# Designing a minibinder for a Hymenobacter STAS/SEC14 domain

The target is a STAS/SEC14 domain-containing protein from Hymenobacter.

Target sequence: MPATTPVSGFSSDYLTIDYRPDLHLLTLRWLRDVTFSELQAGFQAAHAAARTAGATRWLIDVRRRLEMDAVPSTWVANQLLPVVAAELPGTLQVAYLLAPARHEAIQTVPNLKNAVLQAQAPSQPYRLQVFIDEGEAVRWACSL

Starting minibinder: SELERIIARIRREAEEAVGGDLDELLEQFLRAARVQARHMLERGATAEEILEQLRANLPEVLEFRELYRAEQQ

Co-folded model of the target and the binder:
Amino acid sequence: MPATTPVSGFSSDYLTIDYRPDLHLLTLRWLRDVTFSELQAGFQAAHAAARTAGATRWLIDVRRRLEMDAVPSTWVANQLLPVVAAELPGTLQVAYLLAPARHEAIQTVPNLKNAVLQAQAPSQPYRLQVFIDEGEAVRWACSL
Amino acid sequence: SELERIIARIRREAEEAVGGDLDELLEQFLRAARVQARHMLERGATAEEILEQLRANLPEVLEFRELYRAEQQ
């Protein structure tokens, strides 16, 4: 696997951000569990990168995150992504790439299930879907 | 405008919930609320439906805010 190329202006040990201009695809790979302030800082950097590049297709890889807390997920869905969507020149599509354990948990743990349902609600100005297979996630993110 | 009336209402409710001026996380909440409300208005939602949605988001923002602020210790 080729080394990731970090987006200019952001450097951290907990998140890589990579952009493929041929796909208009921004890829966030979370490398470990993070604090709430690291989460906010990482998504602020992703927002800035997407604004600069016009990136309407996002892959968010959380397979290395072990903590399954609904509060950070609802903050992203309700407080960050709507603002990102409003600033982009097309429909924002966000594909979350989950480890199998997290994929199972969002089907069986009520507050995690609810967080995903909120992110997928018609009231959201963006589209979001979850996957365990990276190829499927990328194909869906790029389908518009 | 109906959008501005909706946002003024939810701002007041957020200010009442914290008992004062809004910090940056709550100002972010209002920026996101404006986008969501505009989107819902364009799709034909009523002001009541929009306020119901925005009110549902507020407790989650307050919880995130408390956890975020605890980390700053």
């Amino acid at each position: 696997m080729p080394a990731t190329t970090p987006v200019s202006g952001f450097s951290s040990d907990y998140l890589t951000i990579d952009y493929r201009p041929d796909l208009h695809l921004l890829t966030l790979r979370w490398l470990r569990d993070v604090t709430f302030s690291e989460l906010q800082a990482g998504f602020q950097a992703a927002h800035a990168a997407a604004r600069t590049a016009g990136a309407t297709r996002w892959l968010i890889d959380v397979r290395r995150r072990l903590e399954m807390d609904a509060v950070p997920s609802t903050w992203v869905a309700n407080q960050l992504l709507p603002v990102v969507a409003a600033e982009l020149p097309g429909t924002l599509q966000v594909a979350y790439l989950l480890a199998p354990a997290r994929h199972e948990a969002i089907q069986t743990v009520p507050n995690l299930k609810n967080a995903v349902l909120q992110a997928q609600a018609p009231s959201q100005p963006y589209r979001l879907q979850v996957f365990i297979d990276e190829g499927e996630a990328v194909r869906w993110a790029c389908s518009l | 405008s109906e959008l501005e009336r909706i946002i003024a209402r939810i701002r007041r409710e957020a200010e009442e919930a914290v008992g004062g001026d809004l910090d940056e996380l709550l100002e972010q909440f209002l920026r996101a609320a404006r986008v969501q409300a505009r989107h819902m208005l364009e799709r034909g939602a009523t002001a009541e439906e929009i306020l119901e949605q925005l009110r549902a988001n507020l407790p989650e923002v307050l919880e995130f805010r408390e956890l975020y602020r605890a980390e700053q210790q």

Every structure and outcome here is a computer prediction, and no binding has been measured.

## Helix 2 and the end of helix 3

What happens when H39Y and E71Q go in together? The binder's H39, on helix 2, hydrogen-bonds to the backbone of the target's P122 and Q124. Its E71, on helix 3, rests against the target's T35 and F36 and hydrogen-bonds to the backbone of F36 and S37.

This candidate underperforms the starting design in silico by a wide margin. Y39 lies against the target's S123, Q124 and P125 without histidine's hydrogen bonds, while Q71 keeps its bonds but loses the charge and the packing against F36. Either change could be responsible.

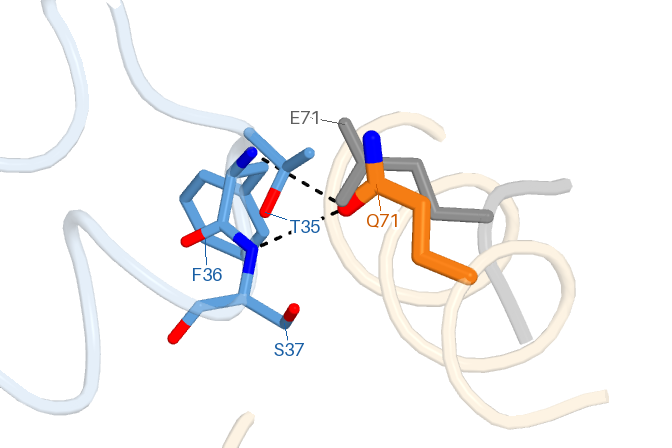
E71Q beside the target's T35, F36 and S37, with the old side chain in gray, the new one in orange and target residues in blue. Each close-up shows one of several predicted models, with close polar atoms joined by dashes; the discussion ignores those that don't recur across predictions.

How does helix 2 respond to Q28E and Q36K? The binder's Q28 sits against the target's Q79 and hydrogen-bonds to its backbone, while Q36 only grazes the target's S123.

The pair badly underperforms in silico, and the model cannot place the binder reliably. Glutamate cannot donate a hydrogen bond as glutamine does and is costly to bury, though the lysine may also contribute.

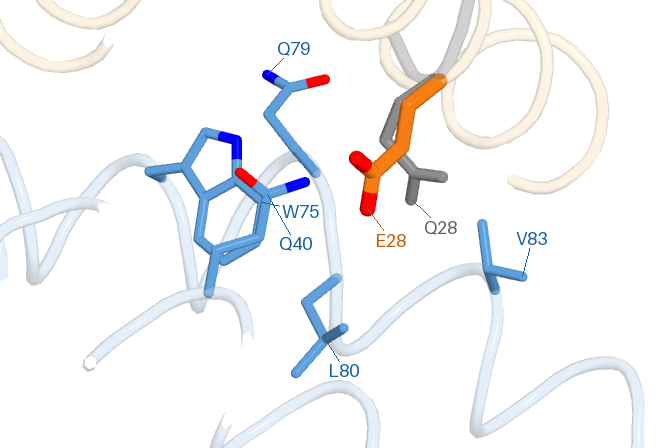
Q28E overlaid on the earlier pose, with the target's Q40, W75, Q79, L80 and V83.

What does E71L do? It puts a hydrocarbon side chain where the binder's glutamate meets the backbone of the target's F36 and S37.

In silico, it underperforms heavily, with no dependable pose. Those target residues begin a helix, where exposed backbone NH groups suit a negatively charged acceptor. Glutamate probably caps that helix, which leucine cannot do.

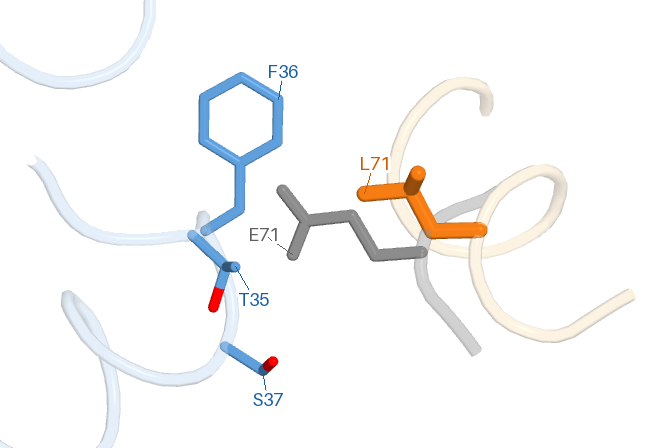
E71L overlaid on the earlier pose, with the target's T35, F36 and S37.

How do V35F and M40N fare? The binder's V35 nestles among the target's P82, A86 and P125, while M40 has no consistent partner.

Together they underperform severely in silico, leaving the binding mode uncertain. Phenylalanine may be too large for valine's niche, although asparagine, a poor helix former, could also unsettle helix 2.

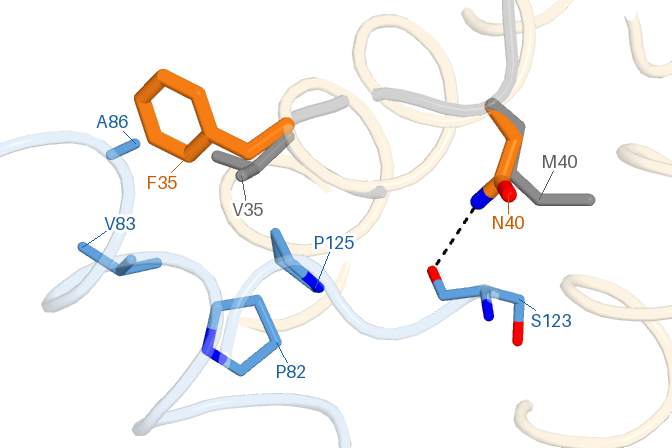
V35F and M40N with the target's P82, V83, A86, S123 and P125.

What about R31P with L67E? The binder's R31, on helix 2, brushes the target's V83, and L67, on helix 3, leans on the target's F36.

The candidate greatly underperforms in silico. P31 still brushes V83, but E67 has no lasting contact. The binder's Q36 gains a hydrogen bond to the target's S123, while Q28 loses its bond to Q79 and Y68 leaves S37. Proline within a helix and a charge beside an aromatic ring are both plausible culprits.

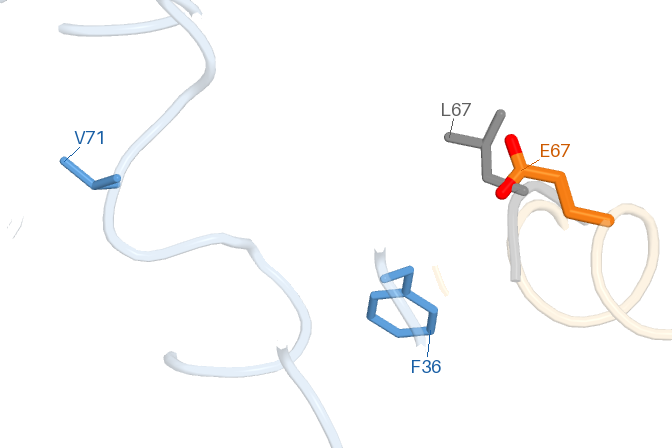
L67E with the target's F36 and V71.

What follows from E71R? This reverses the charge of the binder residue that hydrogen-bonds to the target's F36 and S37.

Arginine underperforms glutamate in silico by a long way. The binder adopts a different pose, in which R71 holds no steady contact. A positively charged hydrogen-bond donor is likely a poor match for backbone NH groups.

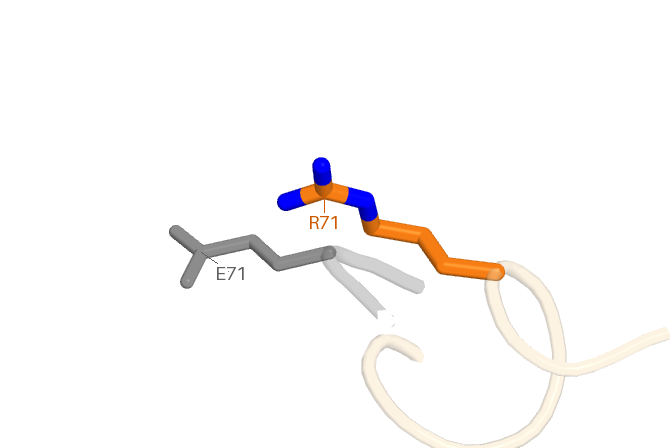
E71R with the old binder overlaid on the new pose, and no target residue near enough to draw.

Does Q72R make a difference? The binder's Q72, near the end of helix 3, only skims the target's S37.

This one performs about the same in silico, so the starting design remains the current lead. R72 skims S37 too, while the binder's F29 picks up the target's Q79 and Q36 hydrogen-bonds to Q124. The position is probably exposed enough to accommodate either long, polar side chain.

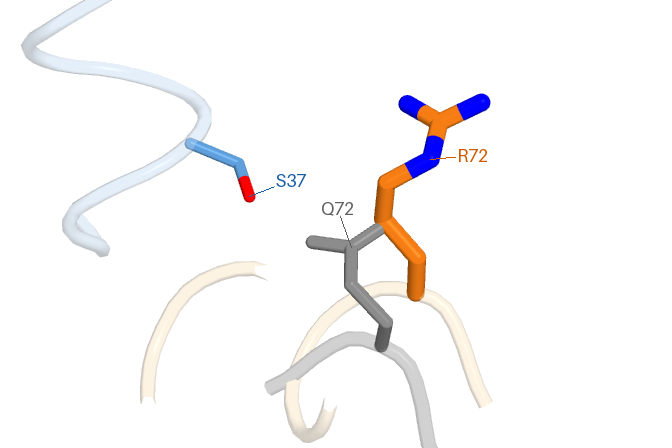
Q72R beside the target's S37.

## Along helix 3 and around the target's Q79

How does N57H play out? The binder's N57, on helix 3, makes glancing contact with the target's N78 and Q79.

Histidine markedly underperforms in silico, and no trustworthy pose emerges. Such light contacts do not explain the drop, though there may be too little room for a ring.

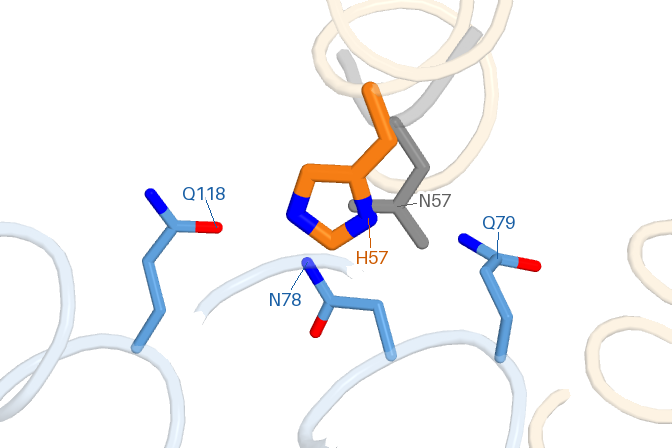
N57H overlaid on the earlier pose, with the target's N78, Q79 and Q118.

What is the effect of E71I? A branched, nonpolar residue replaces the binder's glutamate against the target's T35, F36 and S37.

The candidate underperforms drastically in silico, without a well-defined pose. Like leucine, isoleucine offers nothing to the backbone NH groups, suggesting that hydrophobic packing alone is insufficient here.

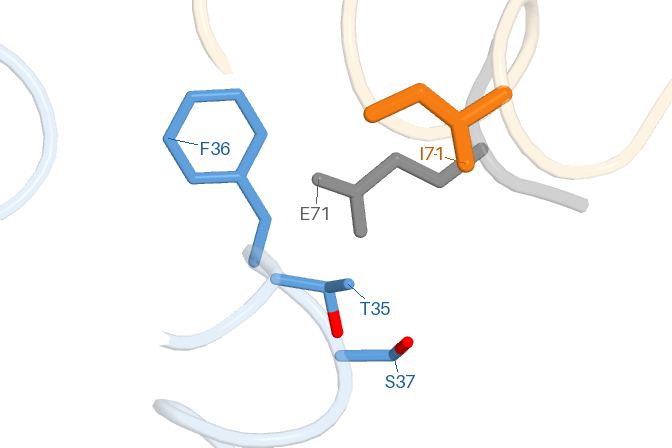
E71I overlaid on the earlier pose, with the target's T35, F36 and S37.

And A32Q? The binder's A32, on helix 2, sets its methyl group against the target's Q79.

In silico, the mutation underperforms by a large margin, and the binder's placement becomes uncertain. The two helices probably approach too closely here to fit a glutamine between them.

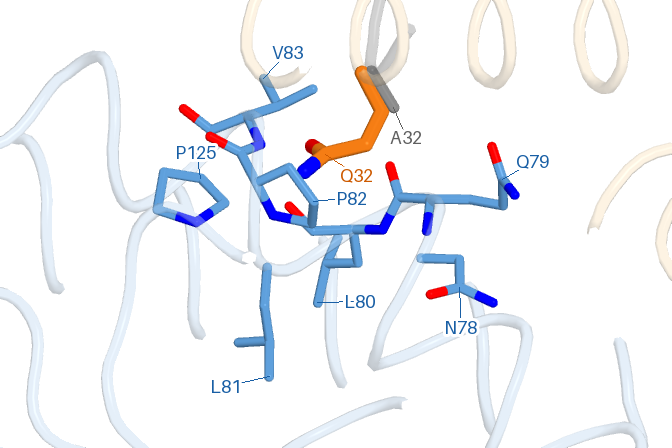
A32Q overlaid on the earlier pose, with the target's N78, Q79, L80, L81, P82, V83 and P125.

What comes of pairing E60N with E71L? On helix 3, the binder's E60 rests on the target's T74, and E71 bonds to the backbone of F36 and S37.

This combination strongly underperforms in silico and yields no reliable pose. E71L does that by itself, so the result says little about asparagine at position 60.

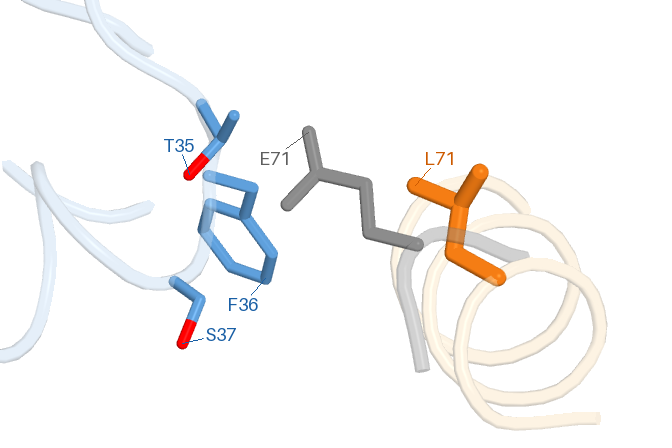
E71L with the target's T35, F36 and S37.

How does E60D compare? It shortens the binder's side chain against the target's T74 by one carbon and preserves the charge.

Aspartate outperforms glutamate in silico, and this candidate becomes the current lead. D60 still rests on T74. Elsewhere, the binder's F29 meets the target's Q79, Q36 hydrogen-bonds to S123, and Y68 hydrogen-bonds to Q40. The shorter acid may let the helices settle more snugly, but the F29 and Q36 contacts also appear in candidates that bring no gain, so the explanation is tentative.

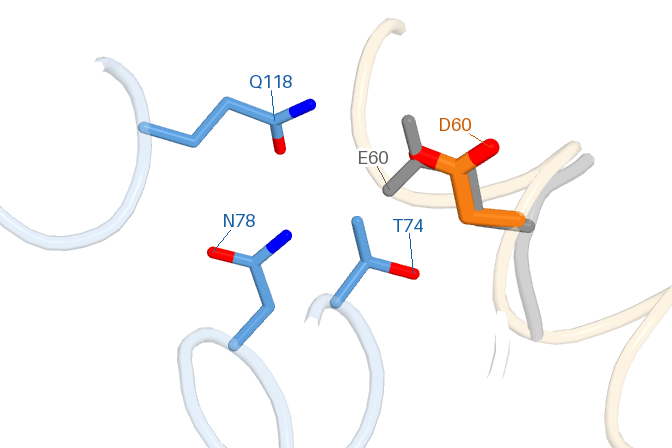
E60D with the target's T74, N78 and Q118.

With D60 in place, what does E71A do? The binder's E71 now hydrogen-bonds to the side chain of the target's S37 as well as the backbone of F36 and S37.

Alanine underperforms the current lead substantially in silico. A71 makes no stable contact, and the binder's F64, L67 and Y68 lose the target's P72, V71 and F36, respectively, although N57 gains a hydrogen bond to N78. The glutamate seems to hold this whole stretch of helix 3 in position.

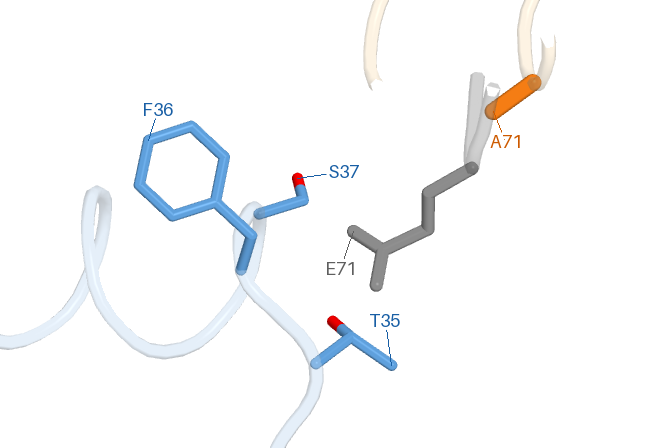
E71A with the target's T35, F36 and S37.

## The face of helix 2 and its helix 3 neighbors

What happens with F29G and R43E? The binder's F29 lies against the target's Q79, and R43 just reaches the target's P122.

The two mutations underperform sharply in silico. G29 forms a backbone hydrogen bond to Q79, and E43 has no regular partner. The binder's Q28 loses its bond to Q79, N57 leaves N78, and F64 shifts from P72 toward T74 and Q79. Glycine may loosen helix 2, but the charge reversal cannot be ruled out.

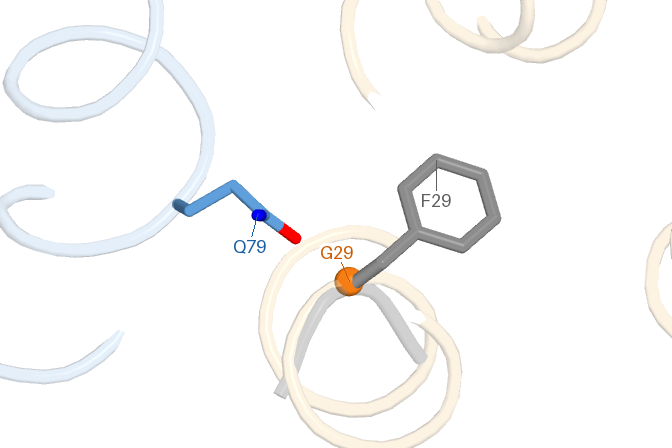
F29G beside the target's Q79.

How does V35Y fare alone? The binder's valine fills the space between the target's P82, A86 and P125.

Tyrosine underperforms considerably in silico. It touches V83 and A86 but gives up both prolines. The binder's Q36 loses its bond to the target's S123, and E63 and F64 leave the target's V71, despite new hydrogen bonds from N57 to N78 and D60 to T74. As may be true of phenylalanine, the ring appears too bulky for this niche.

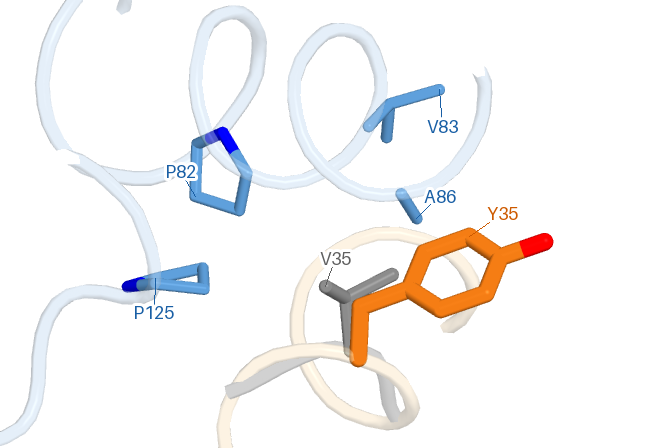
V35Y with the target's P82, V83, A86 and P125.

What about A32V alongside Q72K? In the current lead, A32 touches the target's Q79 and P82, and Q72 hydrogen-bonds to the target's S37.

This pairing underperforms by a wide gap in silico. V32 keeps both neighbors, but K72 drops the bond. The binder's Q36, N57 and F64 also lose the target's S123, N78 and P72, respectively, with F64 picking up Q79. Crowding at position 32 would fit the A32Q result, though the lysine may share the blame.

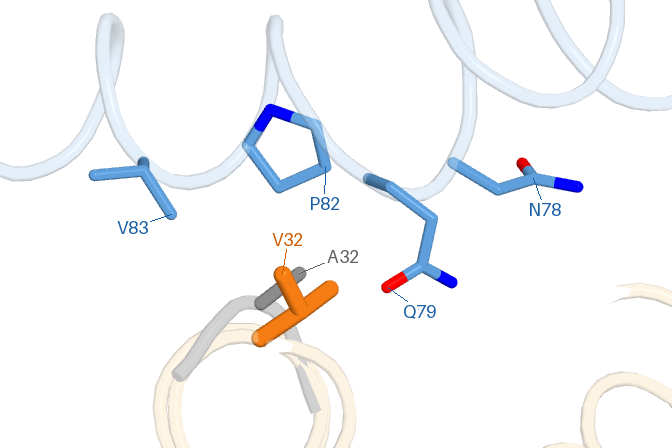
A32V with the target's N78, Q79, P82 and V83.

How do L67I and E71Q work together? The binder's L67 contacts the target's F36 and V71, while E71 hydrogen-bonds to F36 and S37.

They heavily underperform in silico, with no convincing pose. Both are modest chemical changes, but isoleucine branches closer to the backbone and glutamine lacks the charge. Either might disturb the fit around F36.

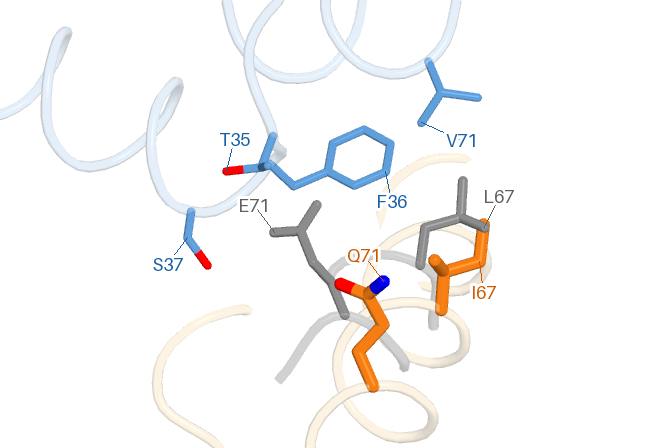
E71Q and L67I overlaid on the earlier pose, with the target's T35, F36, S37 and V71.

What does H39S do in combination with E71Q? The binder's H39 lies along the target's P122 to P125 loop and bonds to its backbone, while E71 engages F36 and S37.

In silico, the candidate underperforms dramatically, and its pose is unresolved. Serine is probably too short to replace histidine's contacts. Because E71Q is never tested alone, the two effects cannot be separated.

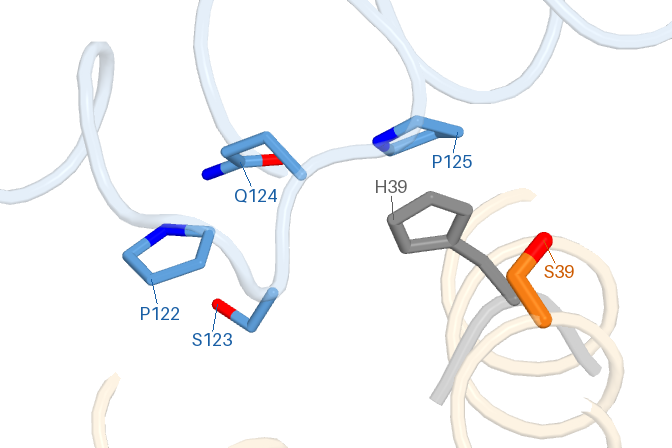
H39S overlaid on the earlier pose, with the target's P122, S123, Q124 and P125.

How do Q28L and V61A fare? Both binder residues meet the target's Q79, with Q28 hydrogen-bonding to its backbone and V61 pressing against it from helix 3.

The pair outperforms the current lead in silico and replaces it. L28 packs against the target's W75, Q79 and V83, while A61 only grazes Q79. The binder's R31 now rests on V83 and forms a salt bridge with E87, although F64 leaves P72 and Y68 loses its hydrogen bond to Q40. Leucine plausibly suits this largely nonpolar patch, and alanine may make room, but neither can be credited alone.

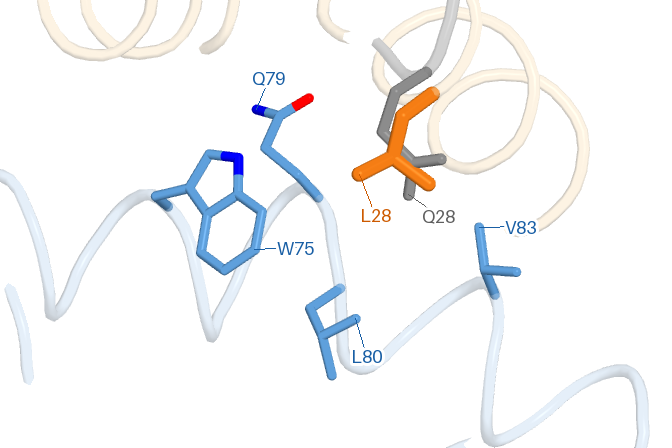
Q28L with the target's W75, Q79, L80 and V83.

## The whole interface

The best design overall carries Q28L, E60D and V61A. It far outperforms the starting design in silico, and its interface is predicted with confidence.

Final minibinder: SELERIIARIRREAEEAVGGDLDELLELFLRAARVQARHMLERGATAEEILEQLRANLPDALEFRELYRAEQQ

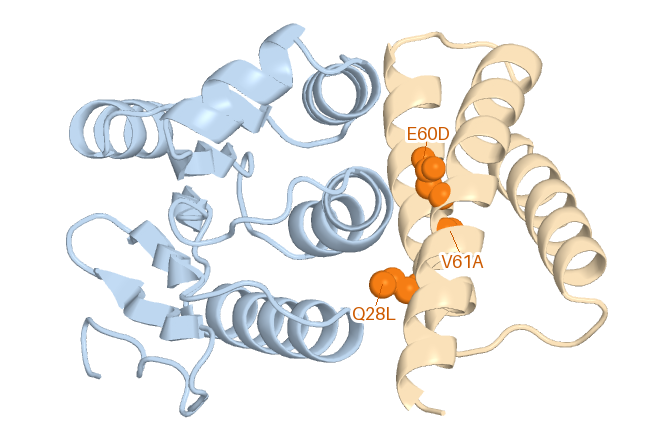
The final complex, with the target in pale blue, the binder in pale orange and side chains that differ from the start as orange spheres.

## What this target wants from a binder

On helix 3, the predictions favor glutamate at position 71, where it appears to cap the target helix beginning at F36 and S37. Leucine, isoleucine, alanine and arginine each do much worse there. The binder's F64, L67 and Y68 cover the target's F36 with nonpolar surface. Aspartate is preferred to glutamate at position 60, against the target's T74, and asparagine to histidine at 57, against N78.

On helix 2, they favor compact side chains where the fit looks tight: alanine at 32 against the target's Q79 and P82, and valine at 35 among P82, A86 and P125. Leucine at 28, paired with alanine at 61, suits the target's W75 and V83 patch, with the binder's R31 reaching the target's E87. Histidine at 39 supplies hydrogen bonds to the backbone of the target's P122 and Q124, though its replacements are only tested alongside E71Q.

The clearest things to avoid, according to the predictions, are losing the acid at 71 and adding bulk at 32, 35 or 57. Proline or glycine within helix 2 and a negative charge at 28 or 67 also look unfavorable, with less certainty because each comes with a second mutation.